# Interface substitutions in an antibody Fv against a bacterial LapB repeat-containing protein

The target is a bacterial LapB repeat-containing protein: AISYPKNSTVDSQQFYTDVNAATDDGSPITSDFDTVVDFSTAGNYTVTLNSVNSDGVEANPVTVTVTVE

The starting Fv, numbered sequentially along each chain: VH: EVQLLESGGGLVQPGGSLRLSCAASGFTFSKNVMSWVRQAPGKGLEWVSSINTSGSNTYYADSVKGRFTISRDNSKNTLYLQMNSLRAEDTAVYYCARLENSSGLGLYSMDVWGQGTTVTVSS VL: QAVLTQPASLSASPGASASLTCTLRSGISVGKNFIYWYQQKPGSPPQYLLRYRSDSIKQQGSGVPSRFSGSKDASANAGILLISGLQSEDEADYYCMIGTSIVFVFGGGTKLTVL

Computed backbone of the complex, before any changes:
């Protein structure tokens, strides 16, 4: 979980850094961050992060709660 | 049925400003990430800017950062691009594009494009 | 060095196959990226064709014929758009794209001529 002030200017790359998101094979992290999170409205947002391992098999999605307060 | 219609292009001098609009219809505009993509005459596609569903996060290509501002009004189903300090190299057809994430996995494809609006920056 | 490099042109005969390559810059592995493909016919906006990571992780755009498919050549660090059974309407410009989140980069495009 992670919290940001209302009206923060946090982009997806900063979000990945803030939650220490990384893939086991160095592939790009993908998520629904830009679909789900509204920094103008206080609340809890569930963000799904996805990755694909080096064998081309999709890893299990991980969820992170983003709190805008 | 699903449509995007750009407007606001025209002829402008270097250093000038223009505001482009993109009217969306046939889908729930507020649920889609949107982008602007431009194409200079006889050249390829160049991604310009993207905006998240709420409008709270914006992203820009280095070539336009600090000069262009993407915004949206979800109550009017309209995407905007404010272009300031225009340069000759900004001359292009500007397309708005809908980004689709139906998988829910953050794998965005530009599945709907407008017909484009032409911006010409010339002295 | 450009992030994505595509040959400027390619010609092929009707009924044949065309392989359009999209080479990623050194330091960016094709194996780790989805490669997105778009078609643009003269006077029209681009249209989404497909994305490809692997044979098990791919997606065809709505209404896009199955004769369009993706693949990769790992030794060349390149994505490939394969168009089989070429038809005259396949004559178009083809762009590859990669992205991280909602930030994107396009290749320079390949003009495919069917003759």
């Amino acid at each position: 979980a992670i919290s940001y002030p209302k009206n923060s200017t946090v982009d997806s790359q900063q979000f990945y850094t803030d939650v220490n998101a990384a893939t086991d094979d160095g592939s790009p992290i993908t998520s629904d961050f830009d679909t789900v999170v509204d920094f103008s409205t206080a609340g809890n947002y569930t963000v799904t992060l996805n990755s694909v391992n080096s064998d081309g098999v999709e890893a299990n999605p991980v969820t992170v709660t983003v709190t805008v307060e | 049925e699903v449509q995007l219609l750009e407007s606001g292009g025209g002829l402008v001098q270097p250093g000038g400003s223009l505001r482009l609009s993109c009217a969306a219809s046939g889908f729930t505009f507020s649920k889609n990430v949107m982008s602007w993509v431009r194409q200079a005459p006889g050249k390829g596609l160049e991604w310009v800017s993207s905006i998240n569903t709420s409008g709270s996060n914006t992203y820009y290509a280095d070539s336009v950062k600090g000069r262009f501002t993407i915004s949206r009004d979800n109550s009017k189903n309209t995407l905007y691009l404010q272009m300031n300090s225009l340069r000759a190299e900004d001359t292009a057809v500007y397309y708005c594009a809908r980004l689709e994430n139906s998988s829910g996995l953050g794998l965005y494809s530009m599945d709907v494009w407008g017909q484009g609006t032409t911006v010409t920056v010339s002295s | 060095q450009a992030v994505l490099t595509q040959p400027a042109s390619l010609s092929a005969s009707p009924g044949a196959s065309a392989s359009l390559t999209c080479t990623l810059r050194s330091g960016i592995s094709v194996g780790k990226n989805f490669i997105y493909w778009y078609q643009q016919k003269p006077g029209s906006p681009p249209q989404y064709l497909l994305r490809y990571r692997s044979d098990s992780i791919k997606q065809q755009g709505s209404g896009v014929p199955s004769r369009f498919s993706g693949s990769k050549d790992a030794s060349a660090n390149a994505g490939i758009l394969l168009i089989s059974g070429l038809q005259s309407e396949d004559e178009a410009d083809y762009y590859c794209m990669i992205g991280t989140s909602i930030v994107f980069v396009f290749g320079g495009g390949t003009k495919l001529t069917v003759l």

All structures and effects here come from computation rather than experiment.

## 1. VH Y59F

The VH Y59F substitution is predicted to reduce affinity for the target. In CDR-H2, Y59 rests against target D11 and D34 and hydrogen-bonds to D34 and the S12 backbone. Phenylalanine keeps the ring but lacks the hydroxyl, which suggests that those hydrogen bonds matter. The mutant cannot be placed reliably on the target, and the starting design remains the baseline.

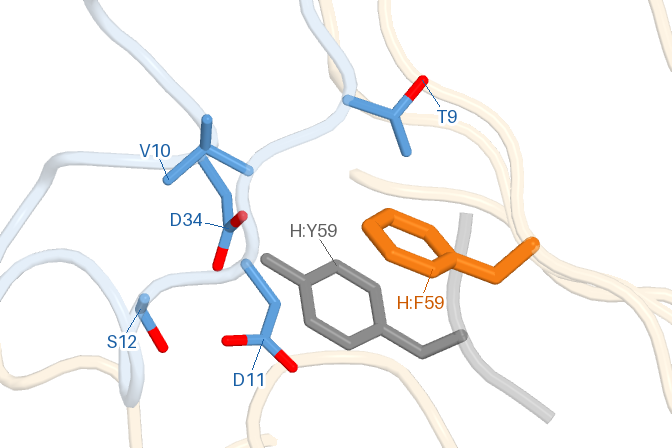
VH Y59F near target D11, S12 and D34, with the old side chain in gray, the new one in orange and target residues in blue. The close-ups each come from a single predicted structure, whose polar contacts are dashed; some don't hold up in repeat predictions, and the text doesn't count them.

## 2. VH N57I

Once VH N57I is introduced, the Fv is predicted to become a tighter binder. This CDR-H2 asparagine hydrogen-bonds to the target V10 backbone and touches F39. Isoleucine gives up the bond but lies against target D11, F33 and F39, so better cover of the aromatic patch may explain the gain. N57I joins the baseline.

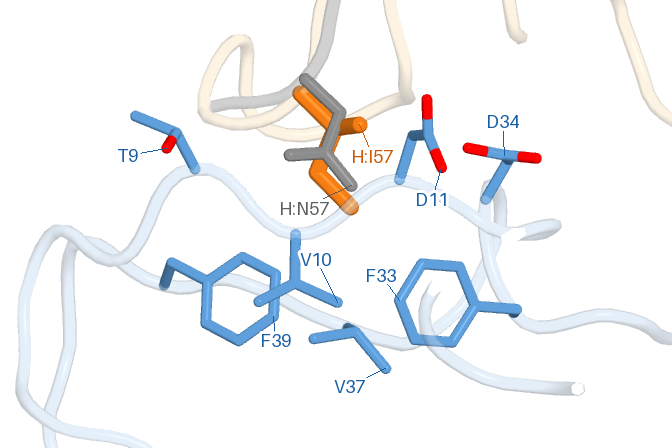
VH N57I near target V10, D11, F33 and F39.

## 3. VH I57L

With VH I57L, computed binding holds about level. Leucine keeps target F33 and F39 while trading D11 for T9 and V10, so the patch seems to accept either branching pattern. A hydrogen bond from VH Y59 to the target S12 side chain, which arrived with isoleucine, disappears at no evident cost. The baseline keeps I57.

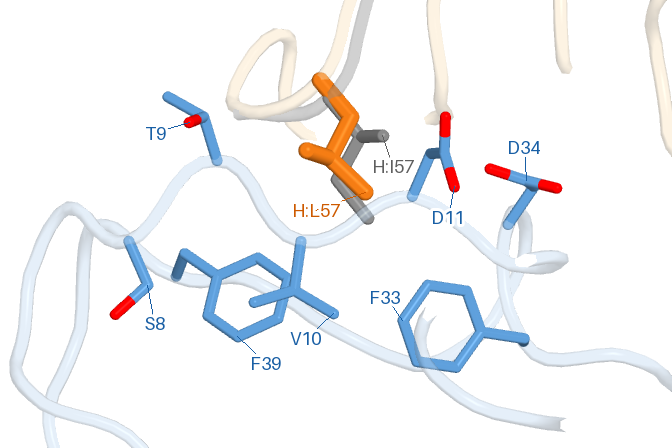
VH I57L beside target T9, V10, D11, F33 and F39.

## 4. VH Y59R

Carrying VH Y59R, the Fv is expected to bind far worse than the baseline, and no dependable complex emerges. Arginine might look like a partner for target D11 and D34, but a flexible cation apparently cannot replace a rigid ring that holds a hydroxyl beside target S12 and D34. Tyrosine stays.

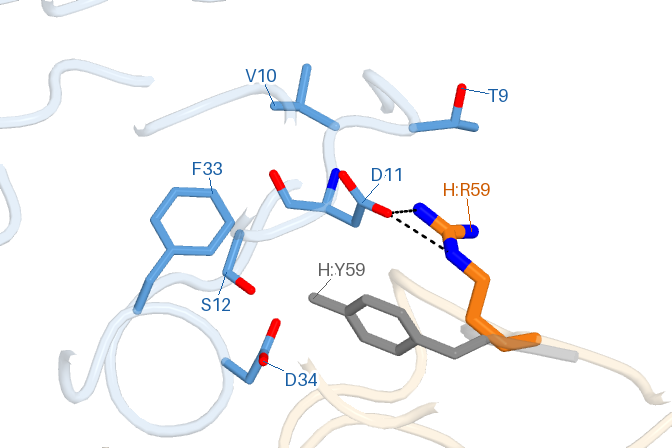
VH Y59R with target D11, S12 and D34.

## 5. VL K32R

Next is VL K32R, and the prediction is essentially no change in binding. The CDR-L1 lysine hydrogen-bonds to the target D25 backbone and touches S27, whereas arginine leans on G26. This target loop seems to tolerate either long, basic side chain. The baseline retains lysine.

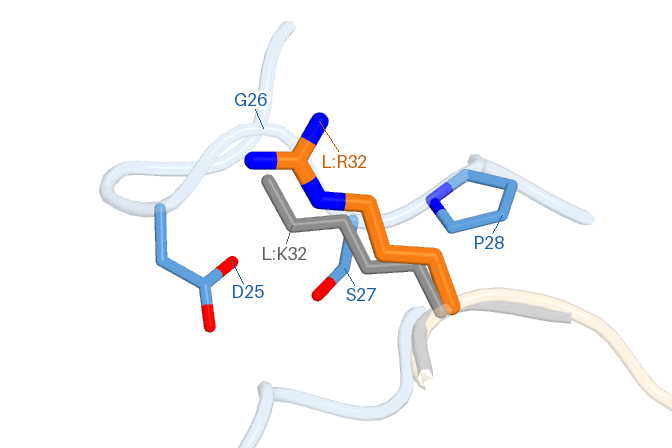
VL K32R beside target D25, G26, S27 and P28.

## 6. VH Y108R and VL S101Y

Together, VH Y108R and VL S101Y sharply reduce predicted affinity. In the baseline, Y108 in CDR-H3 hydrogen-bonds to target T35, and S101 in CDR-L3 to target S12 and D34. The mutant has no trustworthy binding mode. Losing the ring at VH 108 or crowding the serine's site could be responsible, but this pair cannot separate the two. Neither is kept.

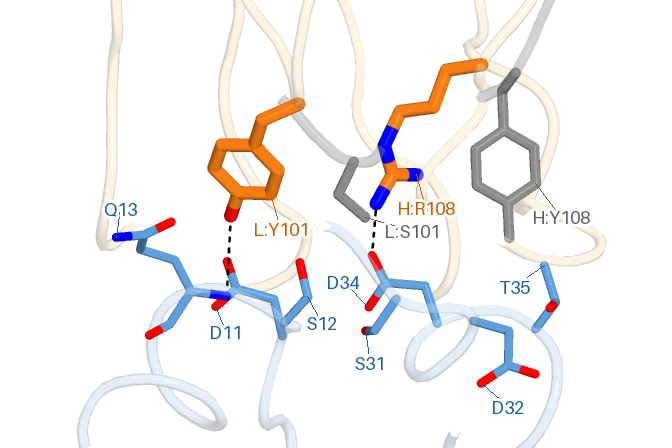
VL S101Y and VH Y108R around target S12, D34 and T35.

## 7. VH V33I and VH T53I

Once VH V33I and T53I are introduced, the Fv is modelled as a much weaker binder. V33 in CDR-H1 sits against target D34. T53 in CDR-H2 shares a backbone hydrogen bond with that aspartate, and both touches target T35 and bonds to its backbone. Added bulk or the lost threonine hydroxyl may spoil the fit against this helix, though the mutant's placement is too uncertain to tell. Both are dropped.

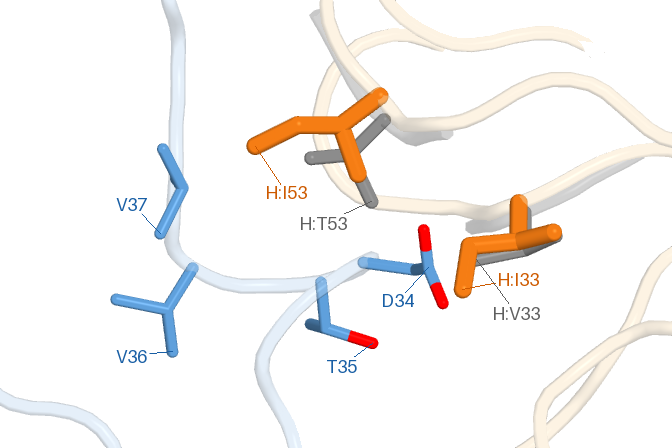
VH V33I and T53I near target D34, T35 and V37.

## 8. VH S56R

Predicted binding with VH S56R worsens greatly. The CDR-H2 serine tucks against target F39 and hydrogen-bonds to its backbone. Arginine is probably too large for such a close approach, although there is no reliable mutant structure to confirm it. Serine stays.

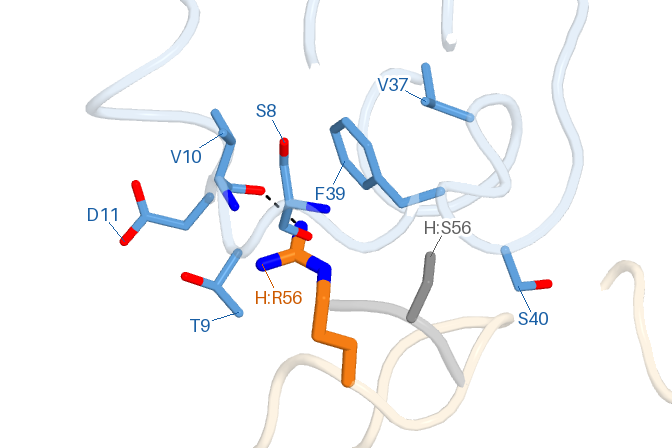
VH S56R near target V37, F39 and S40.

## 9. VH Y108K

Carrying VH Y108K, the Fv is predicted to bind far worse than the baseline. Tyrosine's hydrogen bond to target T35 gives way to an uncertain binding mode. Despite the target aspartates nearby, positive charge seems a poor exchange for the ring and hydroxyl. This makes Y108R a plausible contributor in mutant 6, without clearing VL S101Y. The baseline is unchanged.

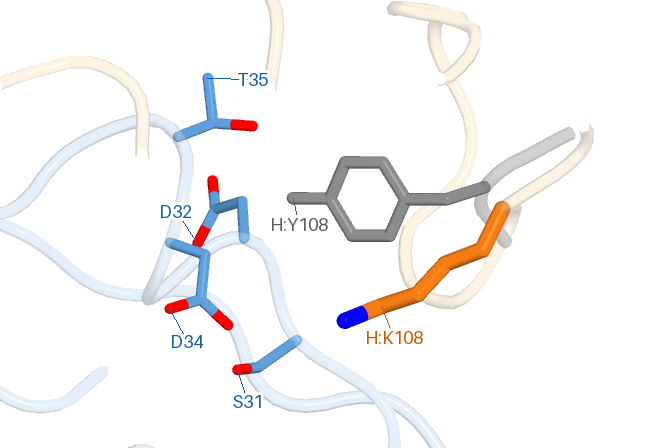
VH Y108K laid onto the baseline pose, near target S31, D32, D34 and T35.

## 10. VL I57D

For VL I57D, the prediction is enhanced binding. The CDR-L2 isoleucine touches target V52, while aspartate makes no persistent target contact, so the contacts do not explain the gain. The baseline now carries VH N57I and VL I57D.

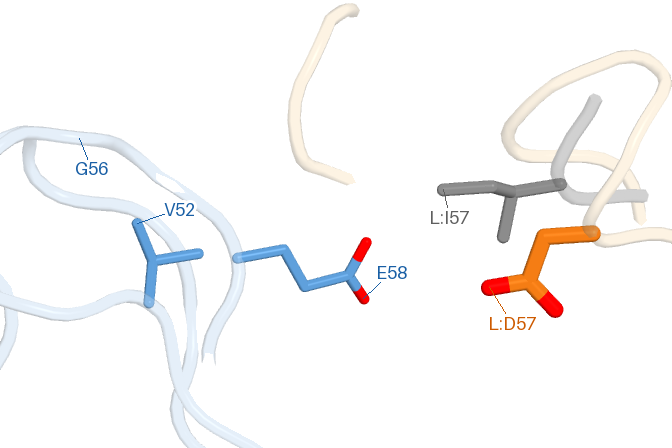
VL I57D near target V52, G56 and E58.

## 11. VH L105D and VL R53N

The VH L105D and VL R53N substitutions greatly reduce computed affinity, leaving no well-defined complex. L105 in CDR-H3 hydrogen-bonds through its backbone to target T30. R53 in CDR-L2 forms a salt bridge with target D25 in the starting design but has no lasting contact in this baseline. Aspartate could in principle keep a backbone bond, so the cause is unclear. Neither substitution goes forward.

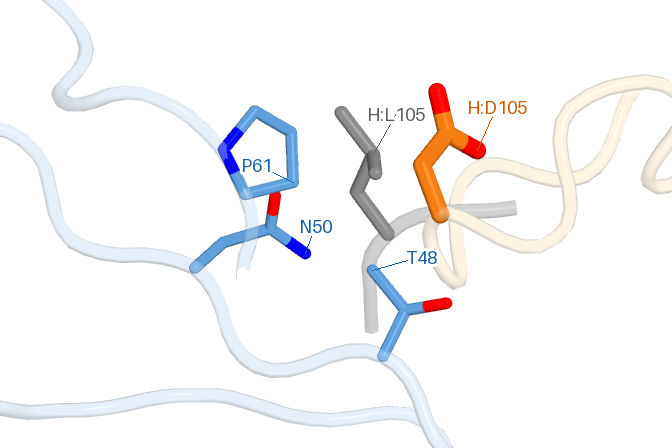
VH L105D near target T48, N50 and P61.

## 12. VH I57T and VL R53Y

Once VH I57T and VL R53Y are introduced, the Fv is predicted to become a much tighter binder. Where arginine has no stable partner, VL Y53 lies along target V52, S54, D55 and G56 and hydrogen-bonds to the N53 backbone. Nearby, VL F34 now meets target V52, and VL S54 touches target D55 and bonds to its backbone. VL K32 lets go of target S27.

Meanwhile, VH T57 keeps target D11 but loses F33 and F39. The new contacts point to the tyrosine as the likelier source of the gain, but neither substitution is tested alone. Both enter the baseline.

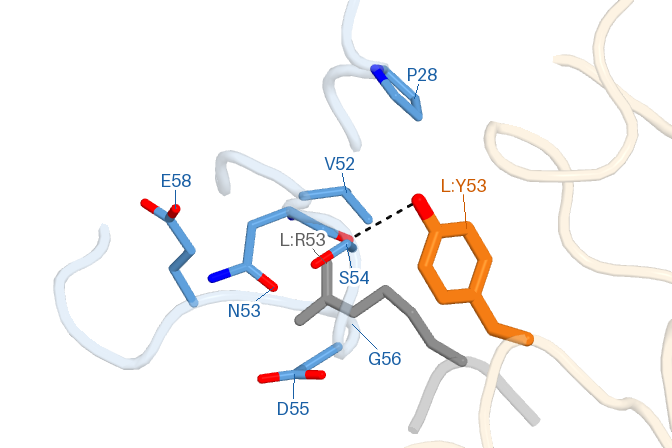
VL R53Y along target V52, N53, S54, D55 and G56.

## 13. VL Y53S

Modelled binding with VL Y53S worsens. Serine hydrogen-bonds to the target G56 backbone but loses the ring's broad contact with the loop. Elsewhere, VH T57 bonds to the target V10 backbone, VL G31 to the target S54 backbone, and VH L107 reaches target V57, while VH S56 loses target D38. The additions apparently fail to make up for the ring, so tyrosine stays.

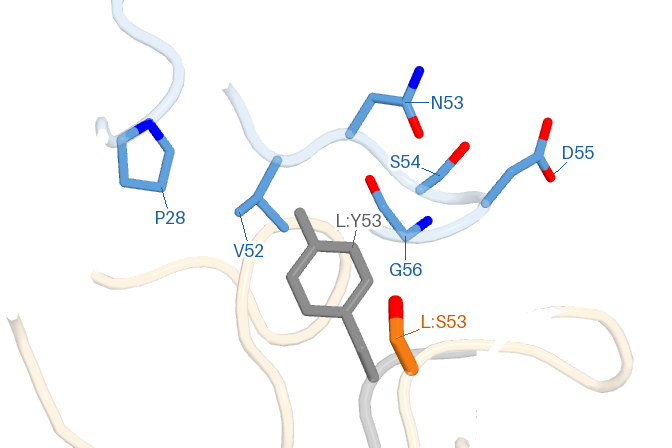
VL Y53S beside target V52, N53, S54, D55 and G56.

## 14. VL S54N and VL I102K

Carrying VL S54N and I102K, the Fv is expected to bind far worse than the baseline. VL S54 normally bonds to the target D55 backbone, and I102 in CDR-L3 rests on target D34. A larger amide could disturb the first site, or lysine could fit poorly at the second despite its complementary charge. With no credible mutant complex, the cause remains open, and both are set aside.

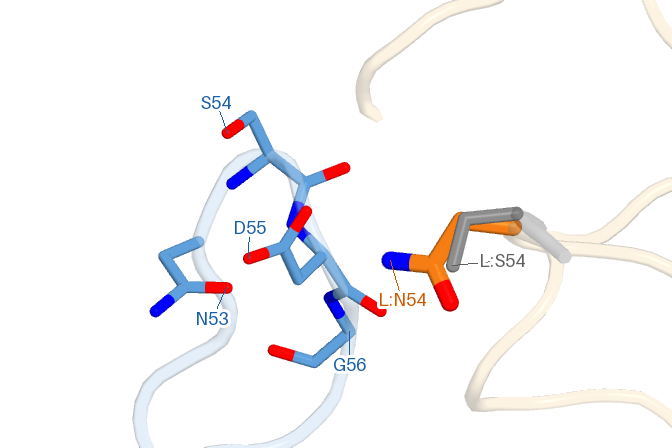
VL S54N laid onto the baseline pose, near target N53, S54, D55 and G56.

## 15. VH Y59M

For VH Y59M, the prediction is strongly reduced binding. Methionine still touches target D11 but loses D34 and the bond to the S12 backbone. VH S56 also loses target D38, and VL K32 its bond to the target D25 backbone. Read alongside phenylalanine and arginine, this suggests that the site needs both ring and hydroxyl. Y59 is retained.

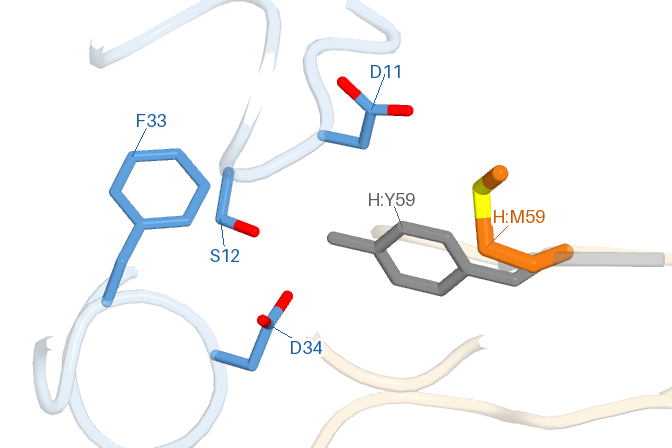
VH Y59M with target D11, S12, F33 and D34.

## 16. VL S54R

The VL S54R substitution is predicted to reduce affinity substantially. Arginine trades serine's hold on target D55 for contact with G56 and hydrogen bonds to the target N53 and S54 backbones. However, its neighbour VL Y53 no longer lies against target S54, D55 or G56. The new bonds seem to come at the expense of more valuable packing, so serine stays.

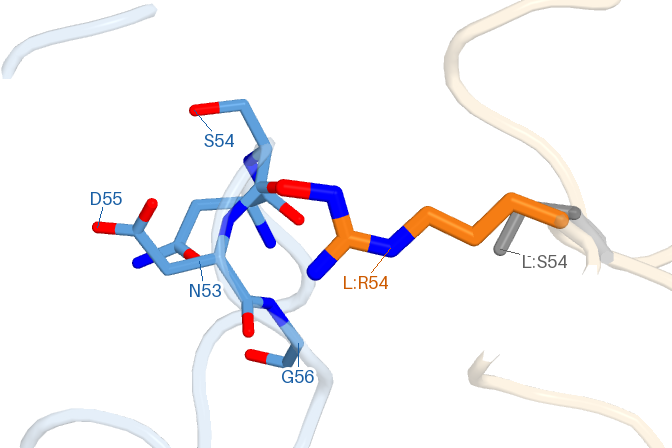
VL S54R beside target N53, S54, D55 and G56.

## The final design and what this target wants

The best design is mutant 12, which differs from the start by VH N57T, VL R53Y and VL I57D and is predicted to bind far better: VH: EVQLLESGGGLVQPGGSLRLSCAASGFTFSKNVMSWVRQAPGKGLEWVSSINTSGSTTYYADSVKGRFTISRDNSKNTLYLQMNSLRAEDTAVYYCARLENSSGLGLYSMDVWGQGTTVTVSS VL: QAVLTQPASLSASPGASASLTCTLRSGISVGKNFIYWYQQKPGSPPQYLLRYYSDSDKQQGSGVPSRFSGSKDASANAGILLISGLQSEDEADYYCMIGTSIVFVFGGGTKLTVL

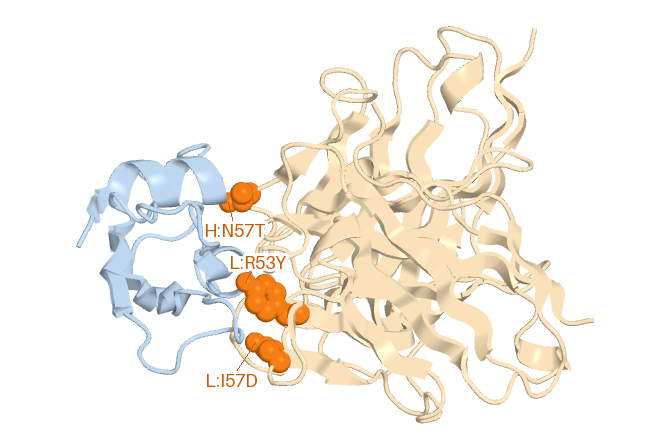
The final complex, with the target in pale blue, the Fv in pale orange and side chains that differ from the start as orange spheres.

The predictions favor a close, hydrogen-bonded fit around target S12, D34 and T35. Keep tyrosine at VH 59 and VH 108, and a small serine at VH 56 beside target F39. VH V33 and T53 and VL S101 and I102 also surround target D34 and look worth preserving, although the evidence comes only from paired substitutions. VH 57 is more permissive: isoleucine beats asparagine, leucine does about as well as isoleucine, and the best design carries threonine.

Along the target loop from V52 to V57, the predictions favor tyrosine at VL 53, with serine at VL 54 leaving it room. Aspartate is preferred over isoleucine at VL 57, and in the final complex it touches target G56 and bonds to the V57 backbone. VL 32 accepts lysine or arginine.

Avoid adding long, positive side chains simply because the target is acidic. Every mutant that puts lysine or arginine in place of a neutral interface residue is predicted to bind far worse.